Reshaping a minibinder against a bacterial N-(5'-phosphoribosyl)anthranilate isomerase

The target was a bacterial N-(5'-phosphoribosyl)anthranilate isomerase, an enzyme of tryptophan biosynthesis. The binding site consisted mostly of loops, which mixed nonpolar side chains with charged ones and exposed stretches of backbone. All structures and binding effects described here are predictions, and none were measured.

Target sequence: MGASRISTTRRRRSPRRSTSSPRSRVSPPGMFRVKICGVTRTEDAAHAVACGAEAIGINFFPGSQRFVREEEAREIVRAVAGRAEVVGVFVNAAPGKIVELCGRLGIHRVQLHGDEPPGDASRIPLWRMKAVHADRTPDLPALLAYPCEAFLFDAGGTGAYGGTGRELAWGELGGRFPGLAGRCGRGGARKPWLLAGGLTPENVERAILAARPFGVDVASGVESSPGRKDPWKVKTFIERANAGFRRVES

Starting binder, 68 residues in four helices: MTDEEAEEFQRKQREHEEKRRREGATFEEVEAFLRYFKDRYGMSDASMRRMLARLRRDPESFFGRFFR

Structure prediction before any mutation:
Amino acid sequence: MGASRISTTRRRRSPRRSTSSPRSRVSPPGMFRVKICGVTRTEDAAHAVACGAEAIGINFFPGSQRFVREEEAREIVRAVAGRAEVVGVFVNAAPGKIVELCGRLGIHRVQLHGDEPPGDASRIPLWRMKAVHADRTPDLPALLAYPCEAFLFDAGGTGAYGGTGRELAWGELGGRFPGLAGRCGRGGARKPWLLAGGLTPENVERAILAARPFGVDVASGVESSPGRKDPWKVKTFIERANAGFRRVES
Amino acid sequence: MTDEEAEEFQRKQREHEEKRRREGATFEEVEAFLRYFKDRYGMSDASMRRMLARLRRDPESFFGRFFR
Repeated sequence: MGASRISTTRRRRSPRRSTSSPRSRVSPPGMFRVKICGVTRTEDAAHAVACGAEAIGINFFPGSQRFVREEEAREIVRAVAGRAEVVGVFVNAAPGKIVELCGRLGIHRVQLHGDEPPGDASRIPLWRMKAVHADRTPDLPALLAYPCEAFLFDAGGTGAYGGTGRELAWGELGGRFPGLAGRCGRGGARKPWLLAGGLTPENVERAILAARPFGVDVASGVESSPGRKDPWKVKTFIERANAGFRRVES
Repeated sequence: MTDEEAEEFQRKQREHEEKRRREGATFEEVEAFLRYFKDRYGMSDASMRRMLARLRRDPESFFGRFFR
């Protein structure tokens, strides 16, 4: 878990929201269990947060169908009002541009979803999650050396495998990167990871059971159309993800 | 970047996707498109080089699968 070699947790509560949650969930610093990504509307952000999403993703790459301009993102950040983490999603953007935009918006966490080399990530003085595609997964020491606080693993497209093929791919990821943090031999740093790619309310519980990730990320799987969330799918996804996490922890 | 620049990027991306569906796209066409927009979107040189190296091996990965 994180950069600590101590096998025991630090046992300190580290609430992630600025709002006072009286019985806050205990998570490792800088981490969340359920992220709803590709949010483009304030009402979708507010609904996801009300349903218990711990993080909301806002996409700043204009090549995305879920791209959000700066003024729209400002309204979404206001609507979240510190009740969840806001993660800015970038693809191959210059570190200075990331820092400038996030500073103007009050965004403190970023997701690097492109081909960003370690040198670019090192120049971003914010919490960083690096997206990794299954077909490009480096060995574990190289992953742990990447200057980020967390990973997001995209298990490939929903159509790349049959139903049993997806479970096998999820199981392979779980075998390489155990639950809360991977181990990198003796004394290696541990970094938590989220499972992404093709998750839906119908498969998220099975994905959690198979991959045992720290958390999950969803975008299109809870939408009625690109960039528009379906309120029922969002609620159901969060409920079933939480049910999956309860099962792996029991 | 401006609203106009974002709209133009999205329009050009759709044109490339339509061409890919109809007749395929080459690495050179994708590279030219990306270099035209690099400064407008503030892409890192290092990230751009790594992305282009990946796309040379699989140019279709730019379209329809870029943000799966």

In the starting model, the binder's first helix lay along the target loop running from Phe61 to Arg69. Its second helix and the following turn approached target Val91 to Ala94, its third helix faced target Asp115 to Asp120, and its fourth reached target Phe61 and Val91. Each mutant was made from the working design, meaning the best one so far, and compared with it.

The first mutant carried p.Ala6Ile in the first helix, and the modelled interface improved. Alanine had rested against target Phe67, and isoleucine kept that contact while also reaching target Arg69. The larger hydrophobic side chain probably covered more of the aromatic ring and the arginine's carbon chain. Elsewhere, binder Tyr41 gained packing and a hydrogen bond with target Val91. This mutant became the working design.

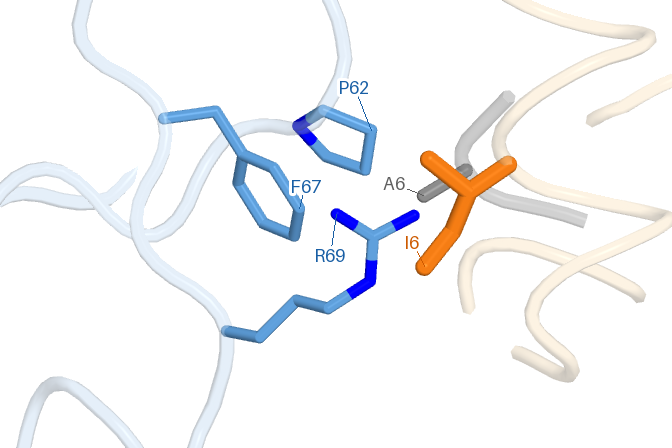
Close-up of p.Ala6Ile with target Pro62, Phe67 and Arg69, showing the old side chain in gray, the new one in orange and target residues in blue. The close-ups each come from a single predicted structure, whose polar contacts are dashed; the text goes by what most predictions agree on, which may be fewer bonds.

Further along that helix, p.Gln13Phe improved the modelled interface as well. Glutamine had touched target Gly63 and hydrogen bonded to its backbone. Phenylalanine gave up the bond but lay against both Gly63 and target Phe61. Because glycine has no side chain, a flat ring can sit close to it, and this packing apparently outweighed the lost polar contact. The substitution was kept.

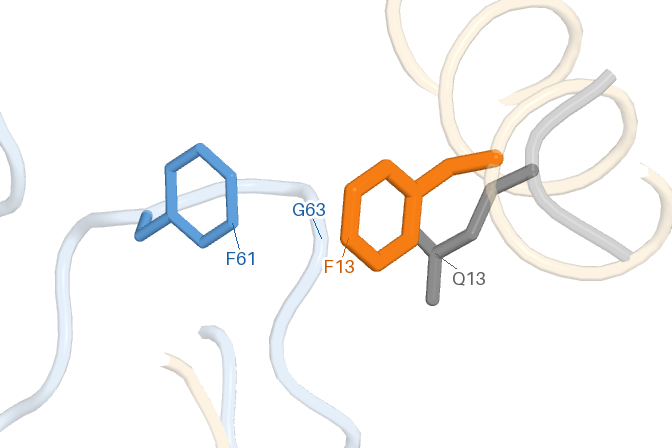
Close-up of p.Gln13Phe with target Phe61 and Gly63.

With p.Arg50Phe, in the third helix, the modelled interface deteriorated. Arginine had packed against target Pro117 and hydrogen bonded to the backbone of target Asp115. The ring preserved the proline contact but had no polar group to make the bond, a likely reason for the decline. Arg50 stayed in the binder.

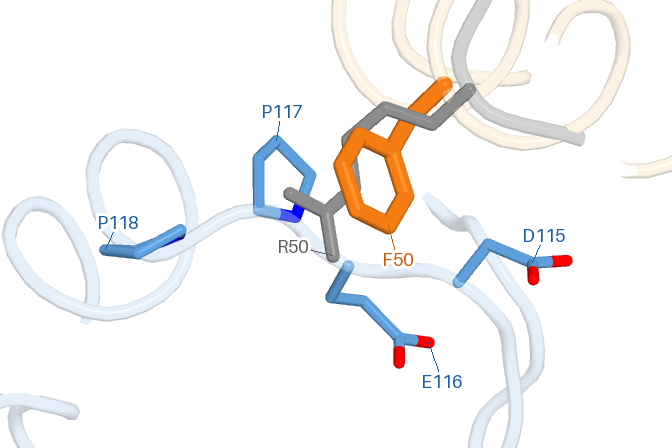
Close-up of p.Arg50Phe with target Asp115, Glu116, Pro117 and Pro118.

At the same position, p.Arg50Ser left the modelled interface essentially unchanged. Serine did not reach target Pro117, yet it touched target Asp115 and still hydrogen bonded to its backbone. That a small, neutral residue could stand in for arginine suggested that the bond mattered more than length or charge. With nothing gained, the working design remained as it was.

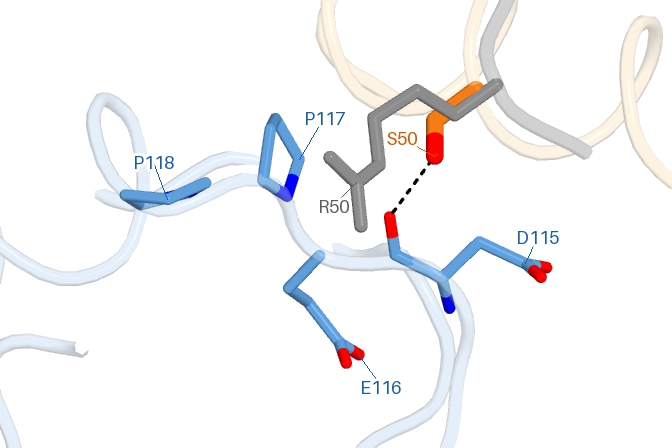
Close-up of p.Arg50Ser beside the target segment from Asp115 to Pro118.

The next mutant combined p.Phe37Tyr, p.Met43Thr, p.Arg65Tyr and p.Phe67Tyr, and the modelled interface improved. Position 37 had no stable target contact before or after. In the turn, Thr43 replaced methionine's packing on target Asn92 with a hydrogen bond to its backbone. In the fourth helix, Arg65 had contacted target His133 but sat near the like charge of target Arg136. Tyr65 instead nestled against target Phe61, Val91 and His113, and hydrogen bonded to the His113 backbone.

Binder position 67, formerly just grazing target Arg66, now made a backbone hydrogen bond to it. Binder Phe66 left target Phe61 and Val91 for target Gln65, and binder Glu7 gained a salt bridge with target Arg69. Relief of charge repulsion and new hydrogen bonds could both have helped, but no single substitution could be credited. All four entered the working design.

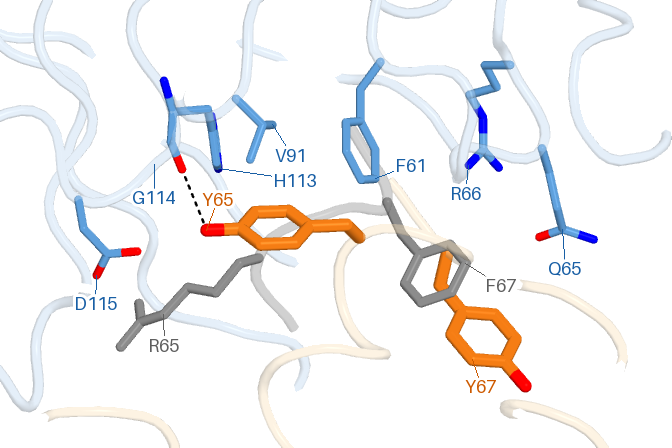
Close-up of p.Arg65Tyr and p.Phe67Tyr with target Phe61, Gln65, Arg66, Val91 and His113, the old binder superposed on the new pose.

Another set, p.Arg40His, p.Gly42Glu, p.Arg50Ala and p.Phe66Trp, made the modelled interface deteriorate sharply. His40 lacked the backbone hydrogen bond that Arg40 had made to target Lys97, although Glu42 touched that lysine and retained glycine's backbone bond with target Ala94. Ala50 touched target Asp115 without hydrogen bonding to it. Trp66 abandoned target Gln65 for target Phe61 and Val91. Several polar anchors had gone at once, so the cause could not be isolated, and the set was discarded.

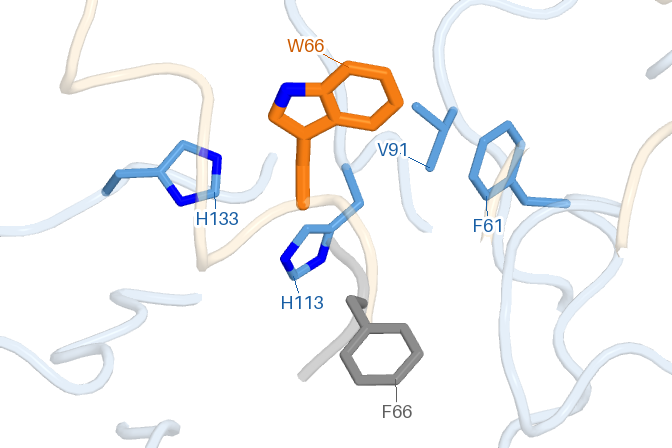
Close-up of p.Phe66Trp with target Phe61, Val91, His113 and His133, the old binder superposed on the new pose.

The modelled interface also deteriorated with p.Phe66Tyr alone. Phenylalanine had packed on target Gln65 and shared a backbone hydrogen bond with it, whereas tyrosine moved onto target Phe61 and Val91. Meanwhile, binder Tyr65 lost its contact with that phenylalanine, and binder Thr43 lost its bond to target Asn92. The adjacent tyrosines may have competed for the same surface. Phe66 was retained.

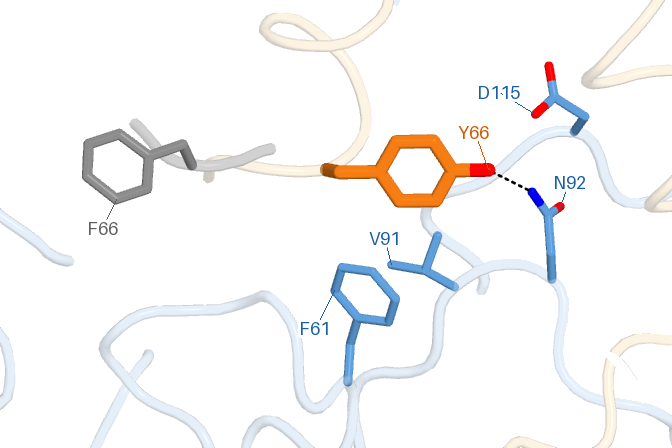
Close-up of p.Phe66Tyr with target Phe61, Val91, Asn92 and Asp115, the old binder superposed on the new pose.

Reversing a charge in the third helix with p.Arg57Glu caused the modelled interface to deteriorate. Neither residue held a stable contact with the target, so local contacts did not explain the result. An indirect effect was possible, since binder Tyr65 lost its packing on target Phe61 and Val91 and its bond to target His113. The substitution was dropped.

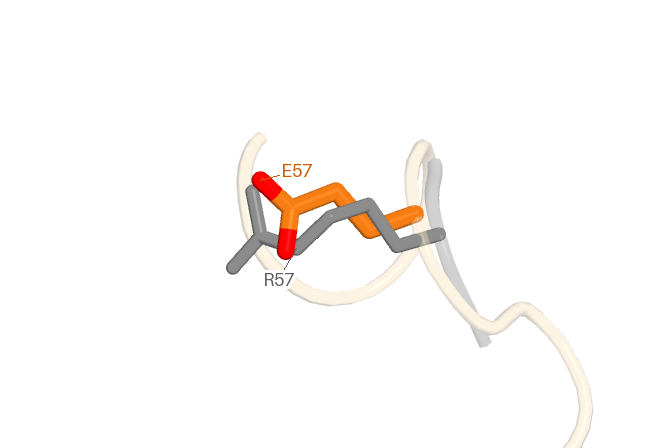
Close-up of p.Arg57Glu, with no target residue near enough to be drawn.

Under the conservative substitution p.Arg50Lys, the modelled interface deteriorated. Lysine kept the positive charge and lay against target Asp115 and Pro117, but it did not reproduce arginine's hydrogen bond to the Asp115 backbone. The salt bridge from binder Glu7 to target Arg69 also disappeared. Charge alone seemed insufficient at position 50, and arginine stayed.

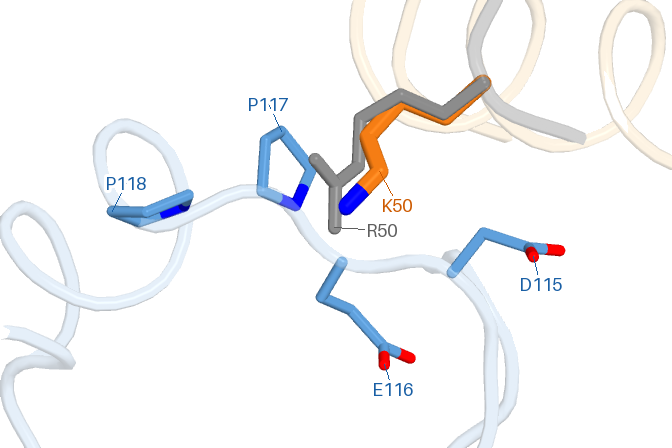
Close-up of p.Arg50Lys with target Asp115, Glu116, Pro117 and Pro118.

In the second helix, p.Asp39Ser brought a large deterioration of the modelled interface. Aspartate had only brushed target Lys97, and serine made no lasting contact, a difference too small to account for the outcome directly. Elsewhere, binder Tyr41 lost its packing on target Val91, while binder Thr43 and Tyr65 lost their hydrogen bonds to the target backbone. Aspartate may have helped position this region, perhaps through attraction to the lysine, and it was left in place.

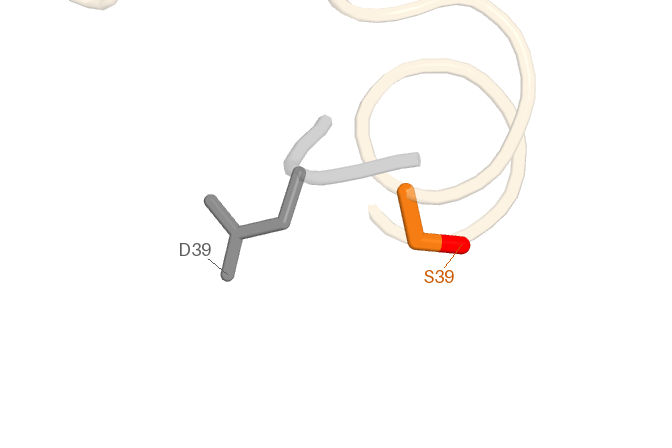
Close-up of p.Asp39Ser, with no target residue within drawing range.

When p.Ile6Ser, p.Phe13Gln, p.Arg50Lys and p.Phe66Thr were introduced together, the modelled interface deteriorated severely. The binder could not be placed with confidence, so its new contacts were unknown. The substitutions removed hydrophobic side chains that had covered target Phe61, Gly63, Gln65 and Phe67, along with the arginine bonded to target Asp115. Their combined loss plausibly left too little to define a pose. None was carried forward.

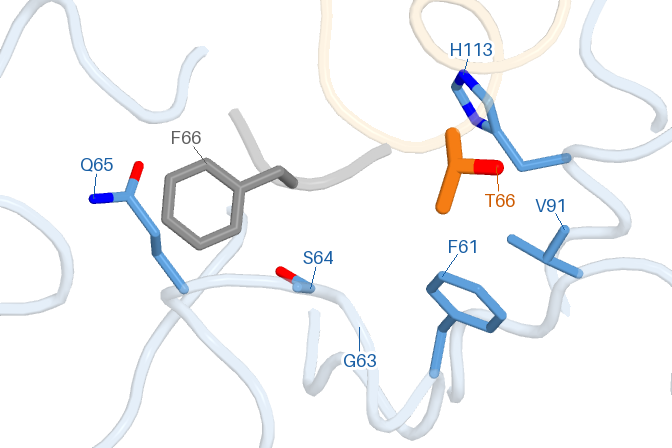
Close-up of p.Phe66Thr with target Phe61, Gly63, Ser64, Gln65, Val91 and His113, the mutant superposed on the earlier design's pose.

Near the start of the third helix, p.Ser47Ala improved the modelled interface. Serine had made only glancing contacts with target Asn92, Asp115, Glu116, Pro117 and Asp120, and alanine made nearly the same ones, without Glu116. The contacts thus offered little explanation. Alanine's stronger helix preference, or the removal of a hydroxyl lacking a firm partner, may have helped. This mutant became the working design.

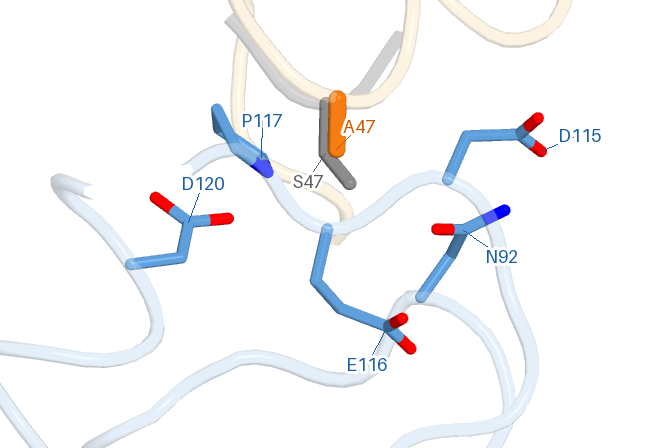
Close-up of p.Ser47Ala with target Asn92, Asp115, Glu116, Pro117 and Asp120.

With p.Arg50Val, the modelled interface deteriorated greatly. Valine touched target Asp115 and Pro117 but, like phenylalanine and lysine, lacked the hydrogen bond that arginine and serine had made. Its branched side chain is also poorly suited to a helix, which may have added to the cost. Across the interface, binder Phe13 lost contact with target Phe61 and binder Glu7 lost its salt bridge. The mutant was set aside.

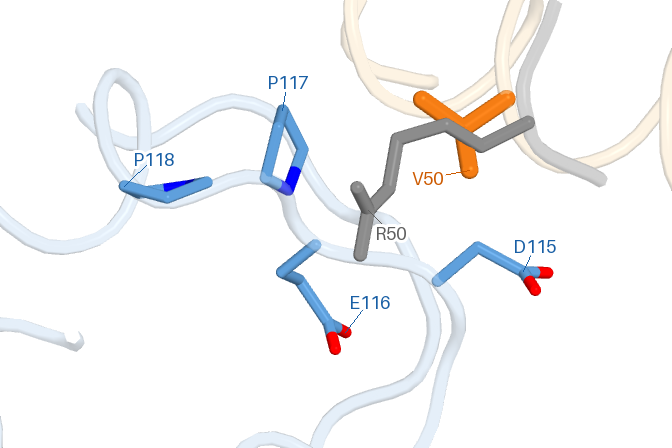
Close-up of p.Arg50Val beside the target segment from Asp115 to Pro118.

A steep deterioration of the modelled interface followed p.Phe13Ala. The ring had covered target Phe61 and Gly63, whereas alanine held no stable target contact, and binder Gln10 also lost its packing on target Pro62. Together with the earlier comparison against glutamine, this suggested that position 13 needed enough nonpolar surface to span the loop. Phe13 was kept.

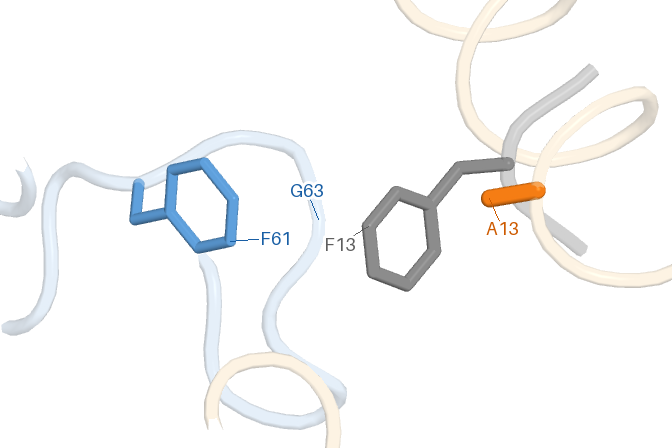
Close-up of p.Phe13Ala with target Phe61 and Gly63.

A mutant bearing p.Gln10Leu, p.Phe13Tyr, p.Arg40Trp and p.Ser44Arg saw the modelled interface deteriorate drastically, and no reliable pose emerged. In the working design, Gln10 had hydrogen bonded to the backbone of target Pro62, Phe13 had covered target Phe61 and Gly63, Arg40 had bonded through its backbone to target Lys97, and Ser44 had bonded to target Asp120. Lost hydrogen bonds or crowding by larger side chains could have been responsible, but their separate effects were unknown. The set was not adopted.

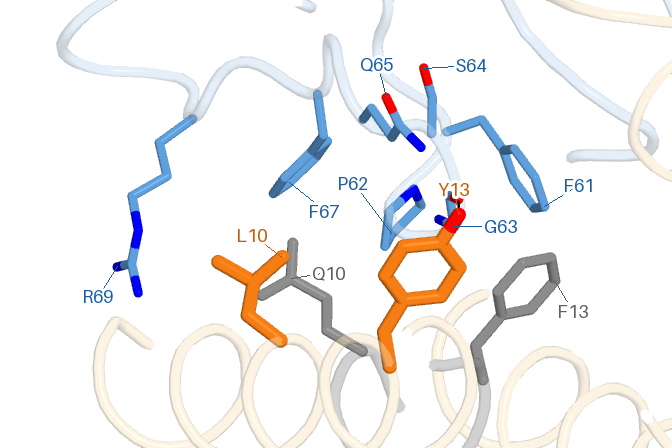
Close-up of p.Phe13Tyr and p.Gln10Leu with the target loop residues Phe61, Pro62, Gly63, Ser64, Gln65, Phe67 and Arg69.

The best design overall was therefore the working design reached with p.Ser47Ala, which also carried p.Ala6Ile, p.Gln13Phe, p.Phe37Tyr, p.Met43Thr, p.Arg65Tyr and p.Phe67Tyr. Its modelled interface was greatly improved over the start and was predicted with confidence.

Final binder sequence: MTDEEIEEFQRKFREHEEKRRREGATFEEVEAFLRYYKDRYGTSDAAMRRMLARLRRDPESFFGYFYR

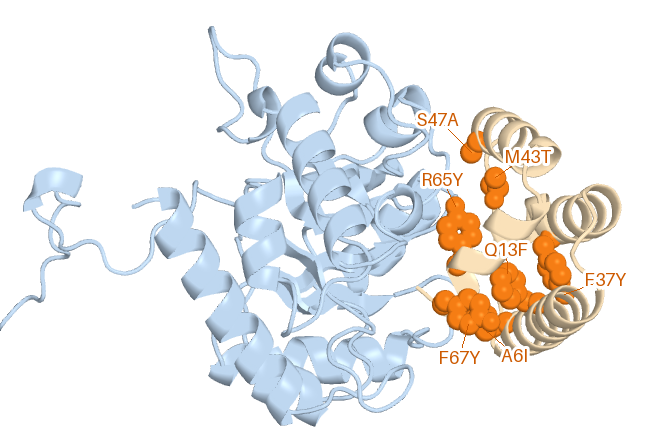
The whole final complex, with the target in pale blue, the binder in pale orange and side chains that differ from the start as orange spheres.

Against this target, the predictions favored hydrophobic cover for the loop around its Phe61: isoleucine at binder position 6 against target Phe67, and phenylalanine at 13 across target Phe61 and Gly63. Binder Tyr41 and Tyr65 joined aromatic packing with hydrogen bonds to the backbone at target Val91 and His113, though neither was tested alone. Binder position 50 called for a side chain that bonded to the backbone of target Asp115, as arginine and serine did, while alanine was preferred to serine at 47. Binder Gln10, Thr43 and Ser44 supplied further hydrogen bonds, and Asp3 and Glu7 paired with target Arg69.

The predictions argued against shrinking binder Phe13, placing lysine or the tested nonpolar residues at 50, and exchanging binder Phe66 for tyrosine. They also favored keeping binder Asp39 and Arg57, whose replacement harmed the modelled interface even though they made little or no direct contact with the target.